# Design review: a nanobody against the UVS.2 peptidase domain

An isoleucine in a target loop, flanked by nearby tyrosines and an asparagine, marks this site on the peptidase M12A domain of embryonic protein UVS.2 from Xenopus laevis. Every structure and outcome here is computed, and none is measured.

Target sequence: SAINDARFLWPKSADGIVPVPYNLSYSYNADQLALFKKAIQEFEALTCVRFVPWTTEVNFLNIMSNGGCGSLIGKNGGAQRLELDANGCMNMGIIQHELNHALGFYHEQNRSDRDDYVIIHTENIIPDFLKMFEKYNTNNLGIEYDYASVMHYSRYHYSINGDITIEPKPDPNVPIGQRDGLSILDISKINKLYECN

Starting nanobody: EVQLVESGGRLVRTGGSLRLSCAASGFIFSNYVMGWFRQAPGKEREVVAAIVVSLGTTWHADSVKGRFTISRDNAKNTVYLQMNSLKPEDTAVYYCAARRIYLFSGVPYNYWGQGTQVTVSS

Co-folded model of the target and the binder:
Amino acid sequence: SAINDARFLWPKSADGIVPVPYNLSYSYNADQLALFKKAIQEFEALTCVRFVPWTTEVNFLNIMSNGGCGSLIGKNGGAQRLELDANGCMNMGIIQHELNHALGFYHEQNRSDRDDYVIIHTENIIPDFLKMFEKYNTNNLGIEYDYASVMHYSRYHYSINGDITIEPKPDPNVPIGQRDGLSILDISKINKLYECN
Amino acid sequence: EVQLVESGGRLVRTGGSLRLSCAASGFIFSNYVMGWFRQAPGKEREVVAAIVVSLGTTWHADSVKGRFTISRDNAKNTVYLQMNSLKPEDTAVYYCAARRIYLFSGVPYNYWGQGTQVTVSS
Repeated sequence: SAINDARFLWPKSADGIVPVPYNLSYSYNADQLALFKKAIQEFEALTCVRFVPWTTEVNFLNIMSNGGCGSLIGKNGGAQRLELDANGCMNMGIIQHELNHALGFYHEQNRSDRDDYVIIHTENIIPDFLKMFEKYNTNNLGIEYDYASVMHYSRYHYSINGDITIEPKPDPNVPIGQRDGLSILDISKINKLYECN
Repeated sequence: EVQLVESGGRLVRTGGSLRLSCAASGFIFSNYVMGWFRQAPGKEREVVAAIVVSLGTTWHADSVKGRFTISRDNAKNTVYLQMNSLKPEDTAVYYCAARRIYLFSGVPYNYWGQGTQVTVSS
């Protein structure tokens, strides 16, 4: 869930919205641009967050295409890199996943209470990425664990041997790792964190 | 088009050695985990060894540790399985497989080879 330090949250403006400036440093094609615009429009329709084109703001997302999908957590000050590789990251759920990181959200399975909901099979994880499965002292916002979160890893994420790295419990077959878009609970968490009315 | 082509499978005697090769094409080799799997008659397919191509990190199943060694040649986009001290229970079809390090879909592996037969006789 969310970062537990308000300094990393984007500020609300006087009119009650949360503007998040962005710059597209890469020349995405027309279909990719349309997809990006659709992705941010869902935040605008369902939350008080507004992703706006950067002009002069000191703090903004600098969106780049350098071979990966990734974002820092929350507002970090200045230009901050958000990676959406044109050849692998232009999918509705992936875009929204990275933007949600930028709003201050961790992966769902990093929740402080995650061990009540999933089993982490460390023997199956690429050793170099074990730290990606650590628990953090998260602000869970009083909202239940969301297997359907766009922020949840798939059951095979970072597997070295093809075996399951994350197993839902008690039912190991619960779907996890979707990248179709923000879940109902993803939206609720944003609205609660940023106190959208 | 992605292709994984295994070679080197043959009949060998117990205690012998054999080296399998898997030539990969159609993807950026360094972005993948490459694996060797095997399937004996009447058994489920099982992972034998894996290598994270970019990092060189390897993993071997307990049943083959100390006997089998996975390696790679990045210049040739090729993964090898050196099989020493072979036993009759190593008899199987051996498959090369590839998966992306970052998996955004629900599948454990993206690509599979056609397999190469290894037979270990007494």

Numbering is sequential along each chain and follows no antibody scheme. Target residues are labelled as such, and all others belong to the nanobody.

That isoleucine, target I160, lies against A50, V52 and W59 of CDR2. In CDR3, R99 hydrogen-bonds to the backbone of target Y156 and S159, while I101, Y102, F104, P108 and Y109 supply packing. Each variant is made from, and compared with, the best design so far, called the template.

## Variant 1

L55→K with P108→L scores level with the template, which is retained. K55 still rests on target D128 without forming a salt bridge, and L108 covers target Y156 and G162 as proline did. New hydrogen bonds to the target backbone appear elsewhere, perhaps offsetting lost packing around target I160 and N161.

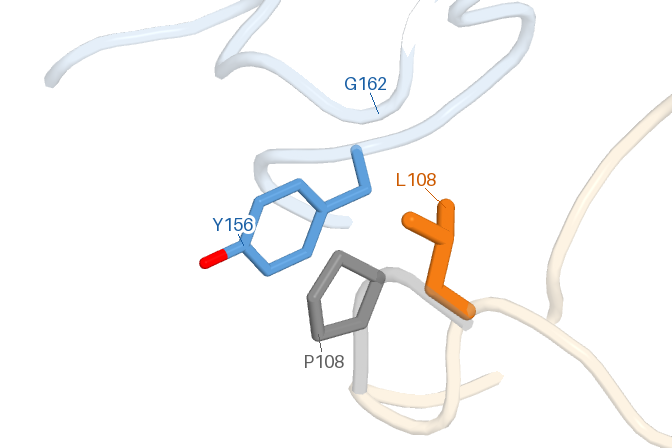
P108→L beside target Y156 and G162, with the old side chain gray, the new one orange and target residues blue. Only one of the repeated predictions is pictured each time, with dashes for its possible hydrogen bonds; the text follows the consensus of the predictions, so the two can differ.

## Variant 2

R99→N, V107→W and Y109→R together tie with the template and are not adopted. N99 loses arginine's hydrogen bonds to the target backbone, and R109 leaves target G162. The pose shifts, with the large W107 ring lying across target I160, N161 and G162 and R100 forming a salt bridge with target D85. One arrangement seems to be traded for a comparable one.

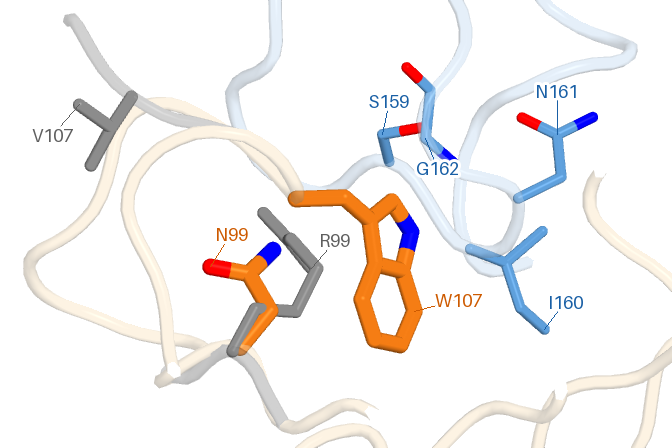
V107→W and R99→N near target S159 to G162, with the old binder laid onto the new pose.

## Variant 3

W59→L, R99→T and Y109→H underperform in silico and are dropped. The variant cannot be placed reliably, so its contacts are unknown. The edits shorten side chains that held the target loop from Y156 to G162, a plausible cost that cannot be assigned to any one of them.

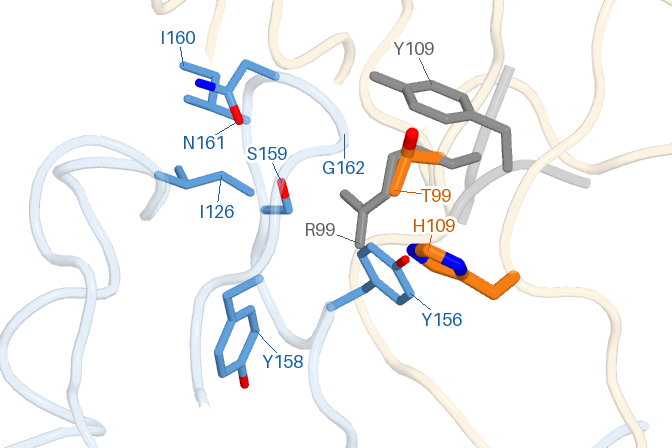
R99→T and Y109→H with target Y156, S159, I160 and G162.

## Variant 4

L103→D with G106→N is superior by the score and becomes the template. L103 only grazed target H157, whereas D103 makes a backbone hydrogen bond with it. G106 had no side chain to offer, and the N106 amide now bonds to the backbone of target I176. R99 gives up its bond to target S159, but the new polar anchors appear to outweigh that loss.

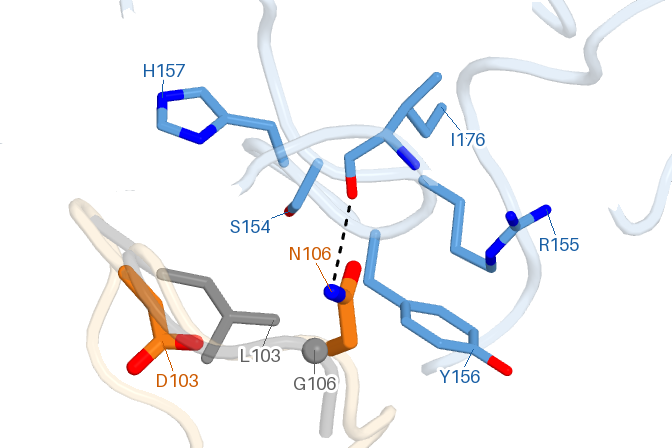
L103→D and G106→N among target S154 to H157 and I176.

## Variant 5

I101→V, Y102→E and Y109→F leave the score about unchanged, and the template stands. V101 keeps target F129 and Y158 and adds target I126. E102 hydrogen-bonds to target Y158, which tyrosine only brushed. F109 stays on target G162 but lacks the template's hydrogen bond from Y109 to the backbone of target I160, possibly cancelling the gains.

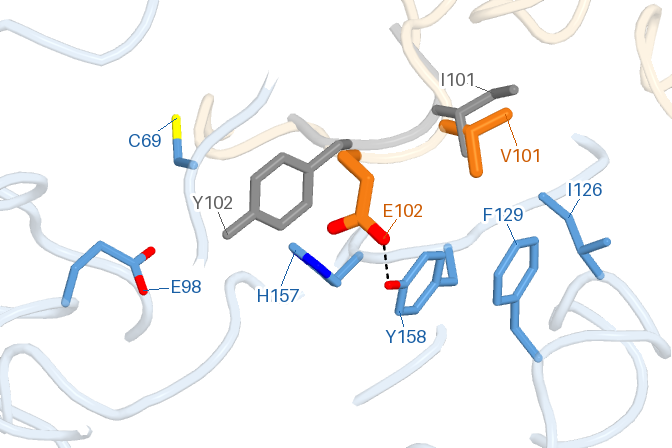
I101→V and Y102→E near target I126, F129, H157 and Y158.

## Variant 6

Y102→E, F104→I and Y109→F slightly outperform the template in silico and are carried forward. E102 settles against target Y158, I104 keeps phenylalanine's contacts with target I94 and R179, and F109 again forgoes the bond to target I160. A smaller aliphatic group apparently suffices at 104, though the narrow margin belongs to the combination.

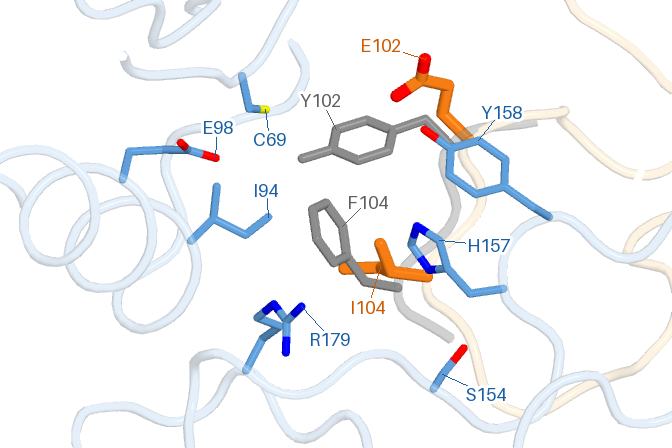
F104→I and Y102→E with target I94, H157, Y158 and R179.

## Variant 7

L55→V, V107→P and P108→G are far inferior by the score and are discarded. No dependable binding arrangement emerges. P108 lay against target Y156 and G162, and L55 against target D128. Moving the rigid proline back one place and leaving a flexible glycine may reshape CDR3.

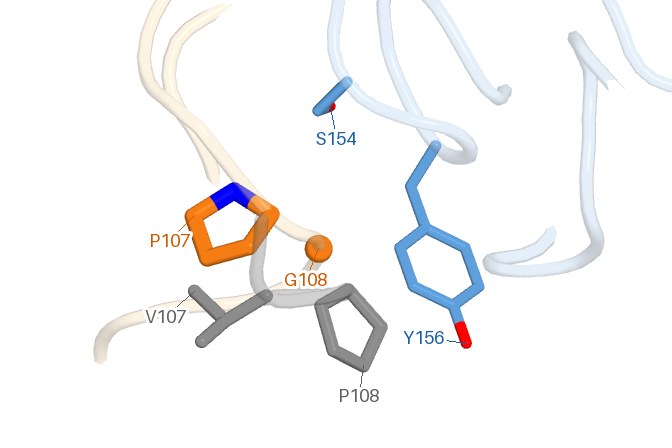
P108→G and V107→P near target S154 and Y156, with the old binder superposed on the new pose.

## Variant 8

R99→L, N106→M and V107→K underperform by a wide margin in silico and are not kept. The modelled placement is too uncertain to read. Leucine and methionine cannot reproduce the side-chain hydrogen bonds of R99 and N106 to the backbone of target Y156 and I176, which may explain the fall.

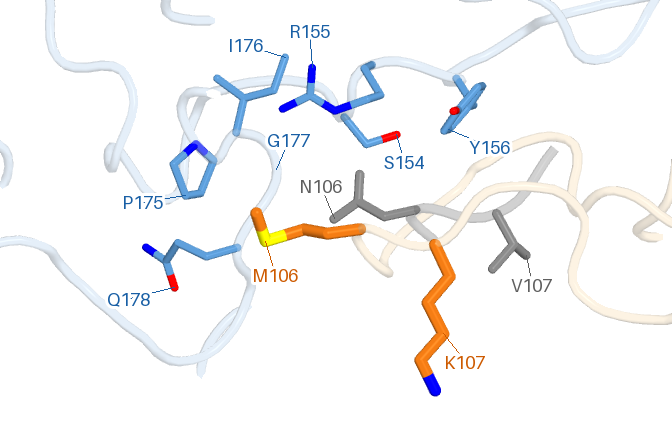
N106→M and V107→K beside target S154 to Y156 and P175 to Q178.

## Variant 9

With A50→I, V107→I and P108→V, the design is far inferior by the score, so the template remains. Its position on the target is unresolved. A50 sat against target I160, where isoleucine may be too bulky, and valine lacks the proline ring that met target Y156 and G162.

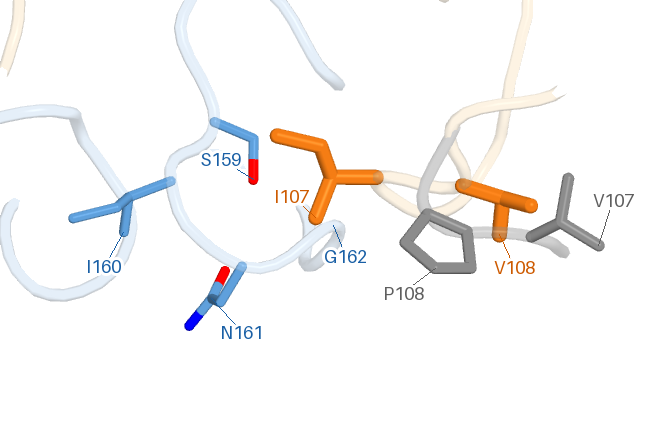
V107→I and P108→V near target S159 to G162, with the old binder overlaid on the new pose.

## Variant 10

I101→V with I104→E scores on a par with the template and is set aside. V101 again reaches target I126. E104 exchanges packing on target I94 for contact with target H157 and a salt bridge to target R179, but it also approaches the negative target E98. Attraction and repulsion may roughly balance.

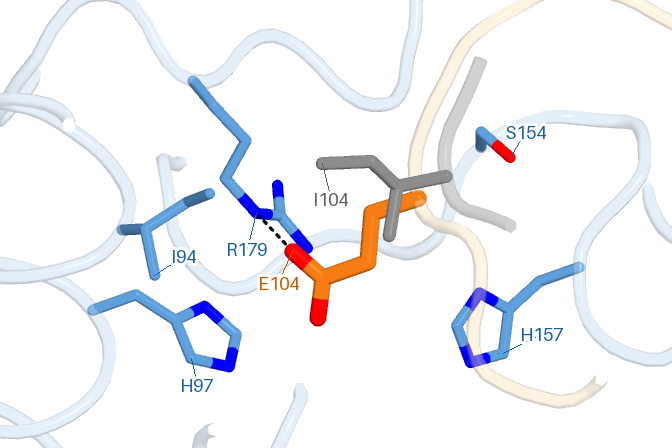
I104→E among target I94, H97, S154, H157 and R179.

## Variant 11

L55→R, D103→L and P108→S prove inferior by the score and go no further. R55 gains a salt bridge to target D128. L103 makes the backbone bond with target H157 that D103 has lost in this template, so that bond does not need aspartate. S108 keeps proline's partners, but V33 stops packing against target I160 and R99 against target Y156, losses that may outweigh the gains.

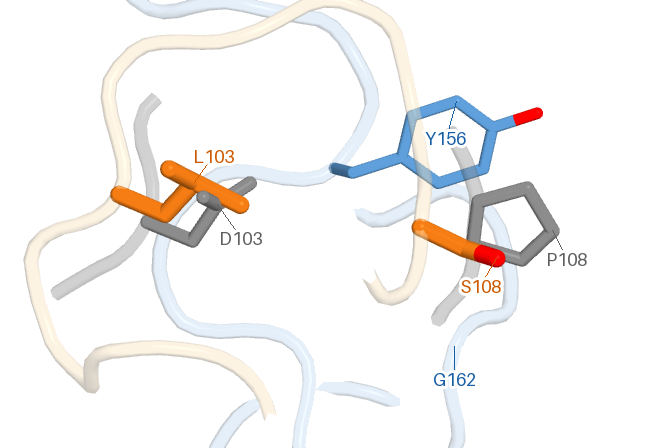
P108→S and D103→L, shown with target Y156 and G162.

## Variant 12

N106→E with P108→D heavily underperforms in silico and is dropped. The prediction settles on no trustworthy pose. Glutamate cannot donate a hydrogen bond to the backbone of target I176 as asparagine can, and aspartate puts a charge where proline met target Y156 and G162. Either could be responsible.

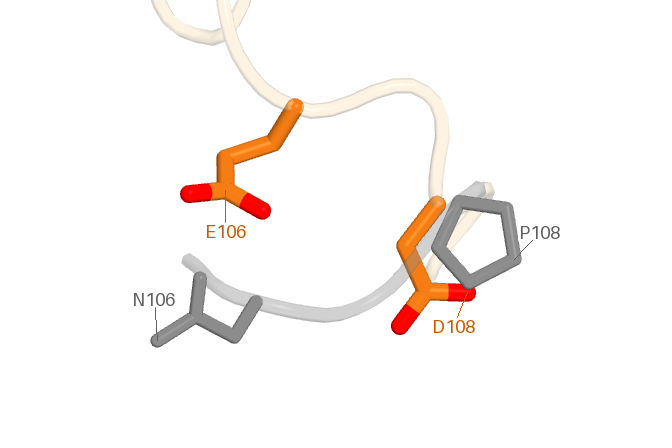
N106→E and P108→D, with the old binder laid onto the new pose and no target residue close enough to draw.

## Variant 13

I104→R with V107→I makes no clear difference to the score, and the template holds. R104 touches target I94 and pairs with target E98 but sits near the positive target R179, mirroring glutamate's conflict in variant 10. I107, like valine, only skims target Y156, while N106 gains a bond to the backbone of target R155.

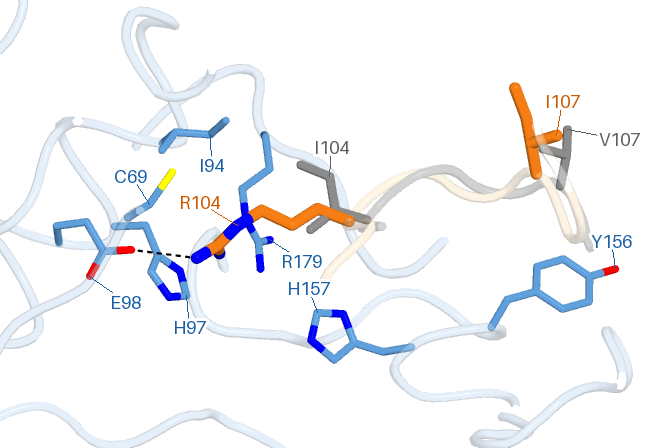
I104→R and V107→I with target I94, E98, Y156 and R179.

## Variant 14

I28→T, I101→V and V107→I outperform the template in silico, and all are adopted. V101 adds target I126 to its hydrophobic contacts, I107 stays marginal to target Y156, and position 28 makes no lasting contact before or after. Hydrogen bonds appear from E102 to target Y158 and from N106 to the backbone of target R155. V101 and I107 have each featured in level variants, so the contacts do not reveal which edit matters.

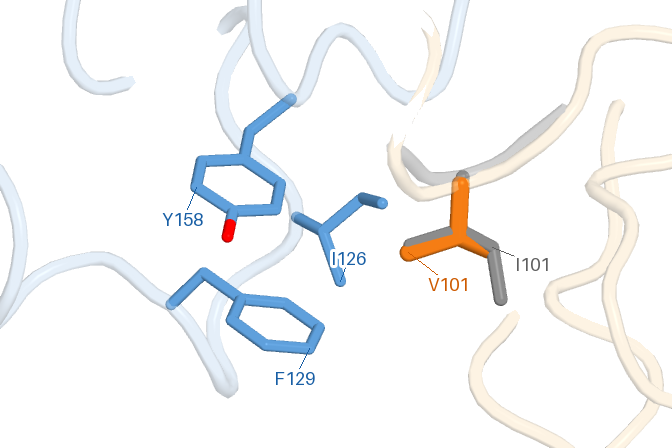
I101→V against target I126, F129 and Y158.

## Variant 15

I107→W with F109→P is far inferior by the score and is rejected. W107 spreads over target Y156, N161 and G162 and bonds to the backbone of the last, but P109 loses phenylalanine's hold on target G162. V33 and V52 also come away from target I160, and R99 no longer packs against target Y156. Fresh contacts here and elsewhere apparently cannot replace that packing.

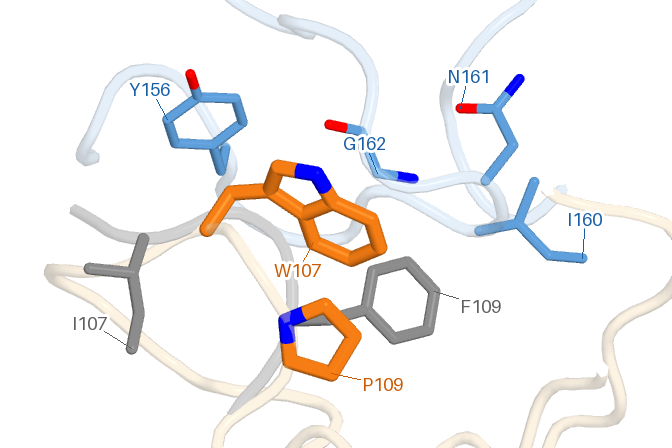
I107→W and F109→P beside target Y156, I160, N161 and G162.

## Variant 16

T57→V, W59→F and P108→E underperform sharply in silico, leaving the template in place. The new contacts cannot be read with confidence. Valine lacks threonine's hydroxyl for bonding to target D128, phenylalanine offers target I160 and N161 less surface, and glutamate brings charge to proline's packing site. Any of these could contribute.

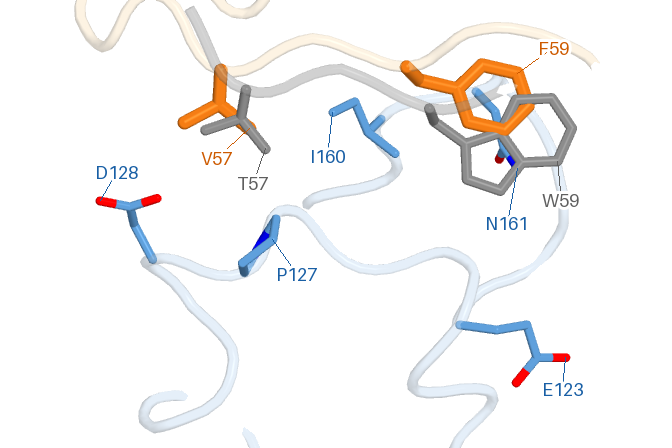
T57→V and W59→F near target P127, D128, I160 and N161.

## Variant 17

S30→N with S54→G scores much like the template and is not carried forward. Neither position engages the target steadily, before or after, which fits the neutral result.

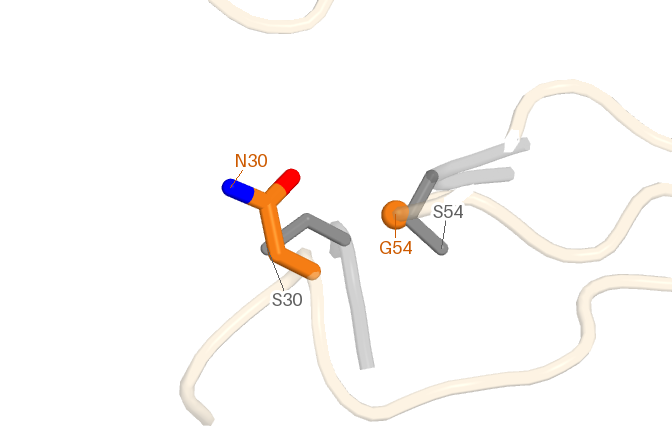
S30→N and S54→G, with no target residue near enough to draw.

## Variant 18

V53→A, S54→G and R100→K come out even by the score, and the template is unchanged. Old and new residues alike lack persistent target contacts, so there is probably little to gain or lose.

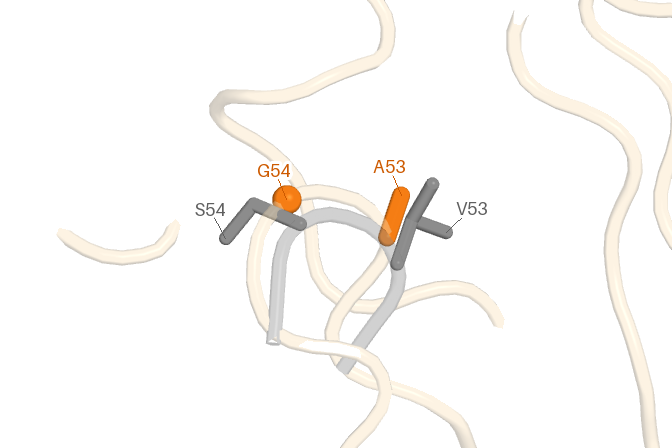
V53→A and S54→G, with no target residue within drawing range.

## The resulting design

The best design is variant 14, far superior to the start by the score. It carries I28→T, I101→V, Y102→E, L103→D, F104→I, G106→N, V107→I and Y109→F, and its interface is predicted with moderate confidence.

Final sequence: EVQLVESGGRLVRTGGSLRLSCAASGFTFSNYVMGWFRQAPGKEREVVAAIVVSLGTTWHADSVKGRFTISRDNAKNTVYLQMNSLKPEDTAVYYCAARRVEDISNIPFNYWGQGTQVTVSS

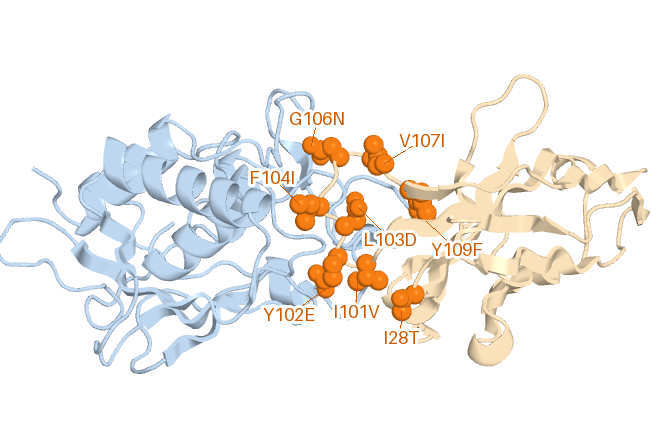
The final complex, with the target pale blue, the binder pale orange and side chains that differ from the start as orange spheres.

## What the target wants

The predictions favor nonpolar cover for the target loop from Y156 to G162. V33, A50, V52 and W59 surround target I160, V47 meets target N161, and P108 and an aromatic residue at 109 lie on target G162. Aliphatic side chains suit 101, against target I126, F129 and Y158, and 104, against target I94 and R179.

They also favor hydrogen bonds to the target backbone, from R99 to target Y156 and from a neutral amide at 106 to target R155 and I176. T57 and E102 add polar links to target D128 and Y158, respectively.

The cautions rest on combined edits. Variants that replace P108 fare worse, except for the one with leucine, as do both that replace N106 and both that shrink W59. Losing R99 is tolerated only in a shifted pose. Neither charge at 104 brings a predicted gain, probably because target E98 and R179 both lie close, and neither variant with tryptophan at 107 improves on its template. The predictions favor keeping the packing around target I160 and Y156 over trading it for bulk or a salt bridge.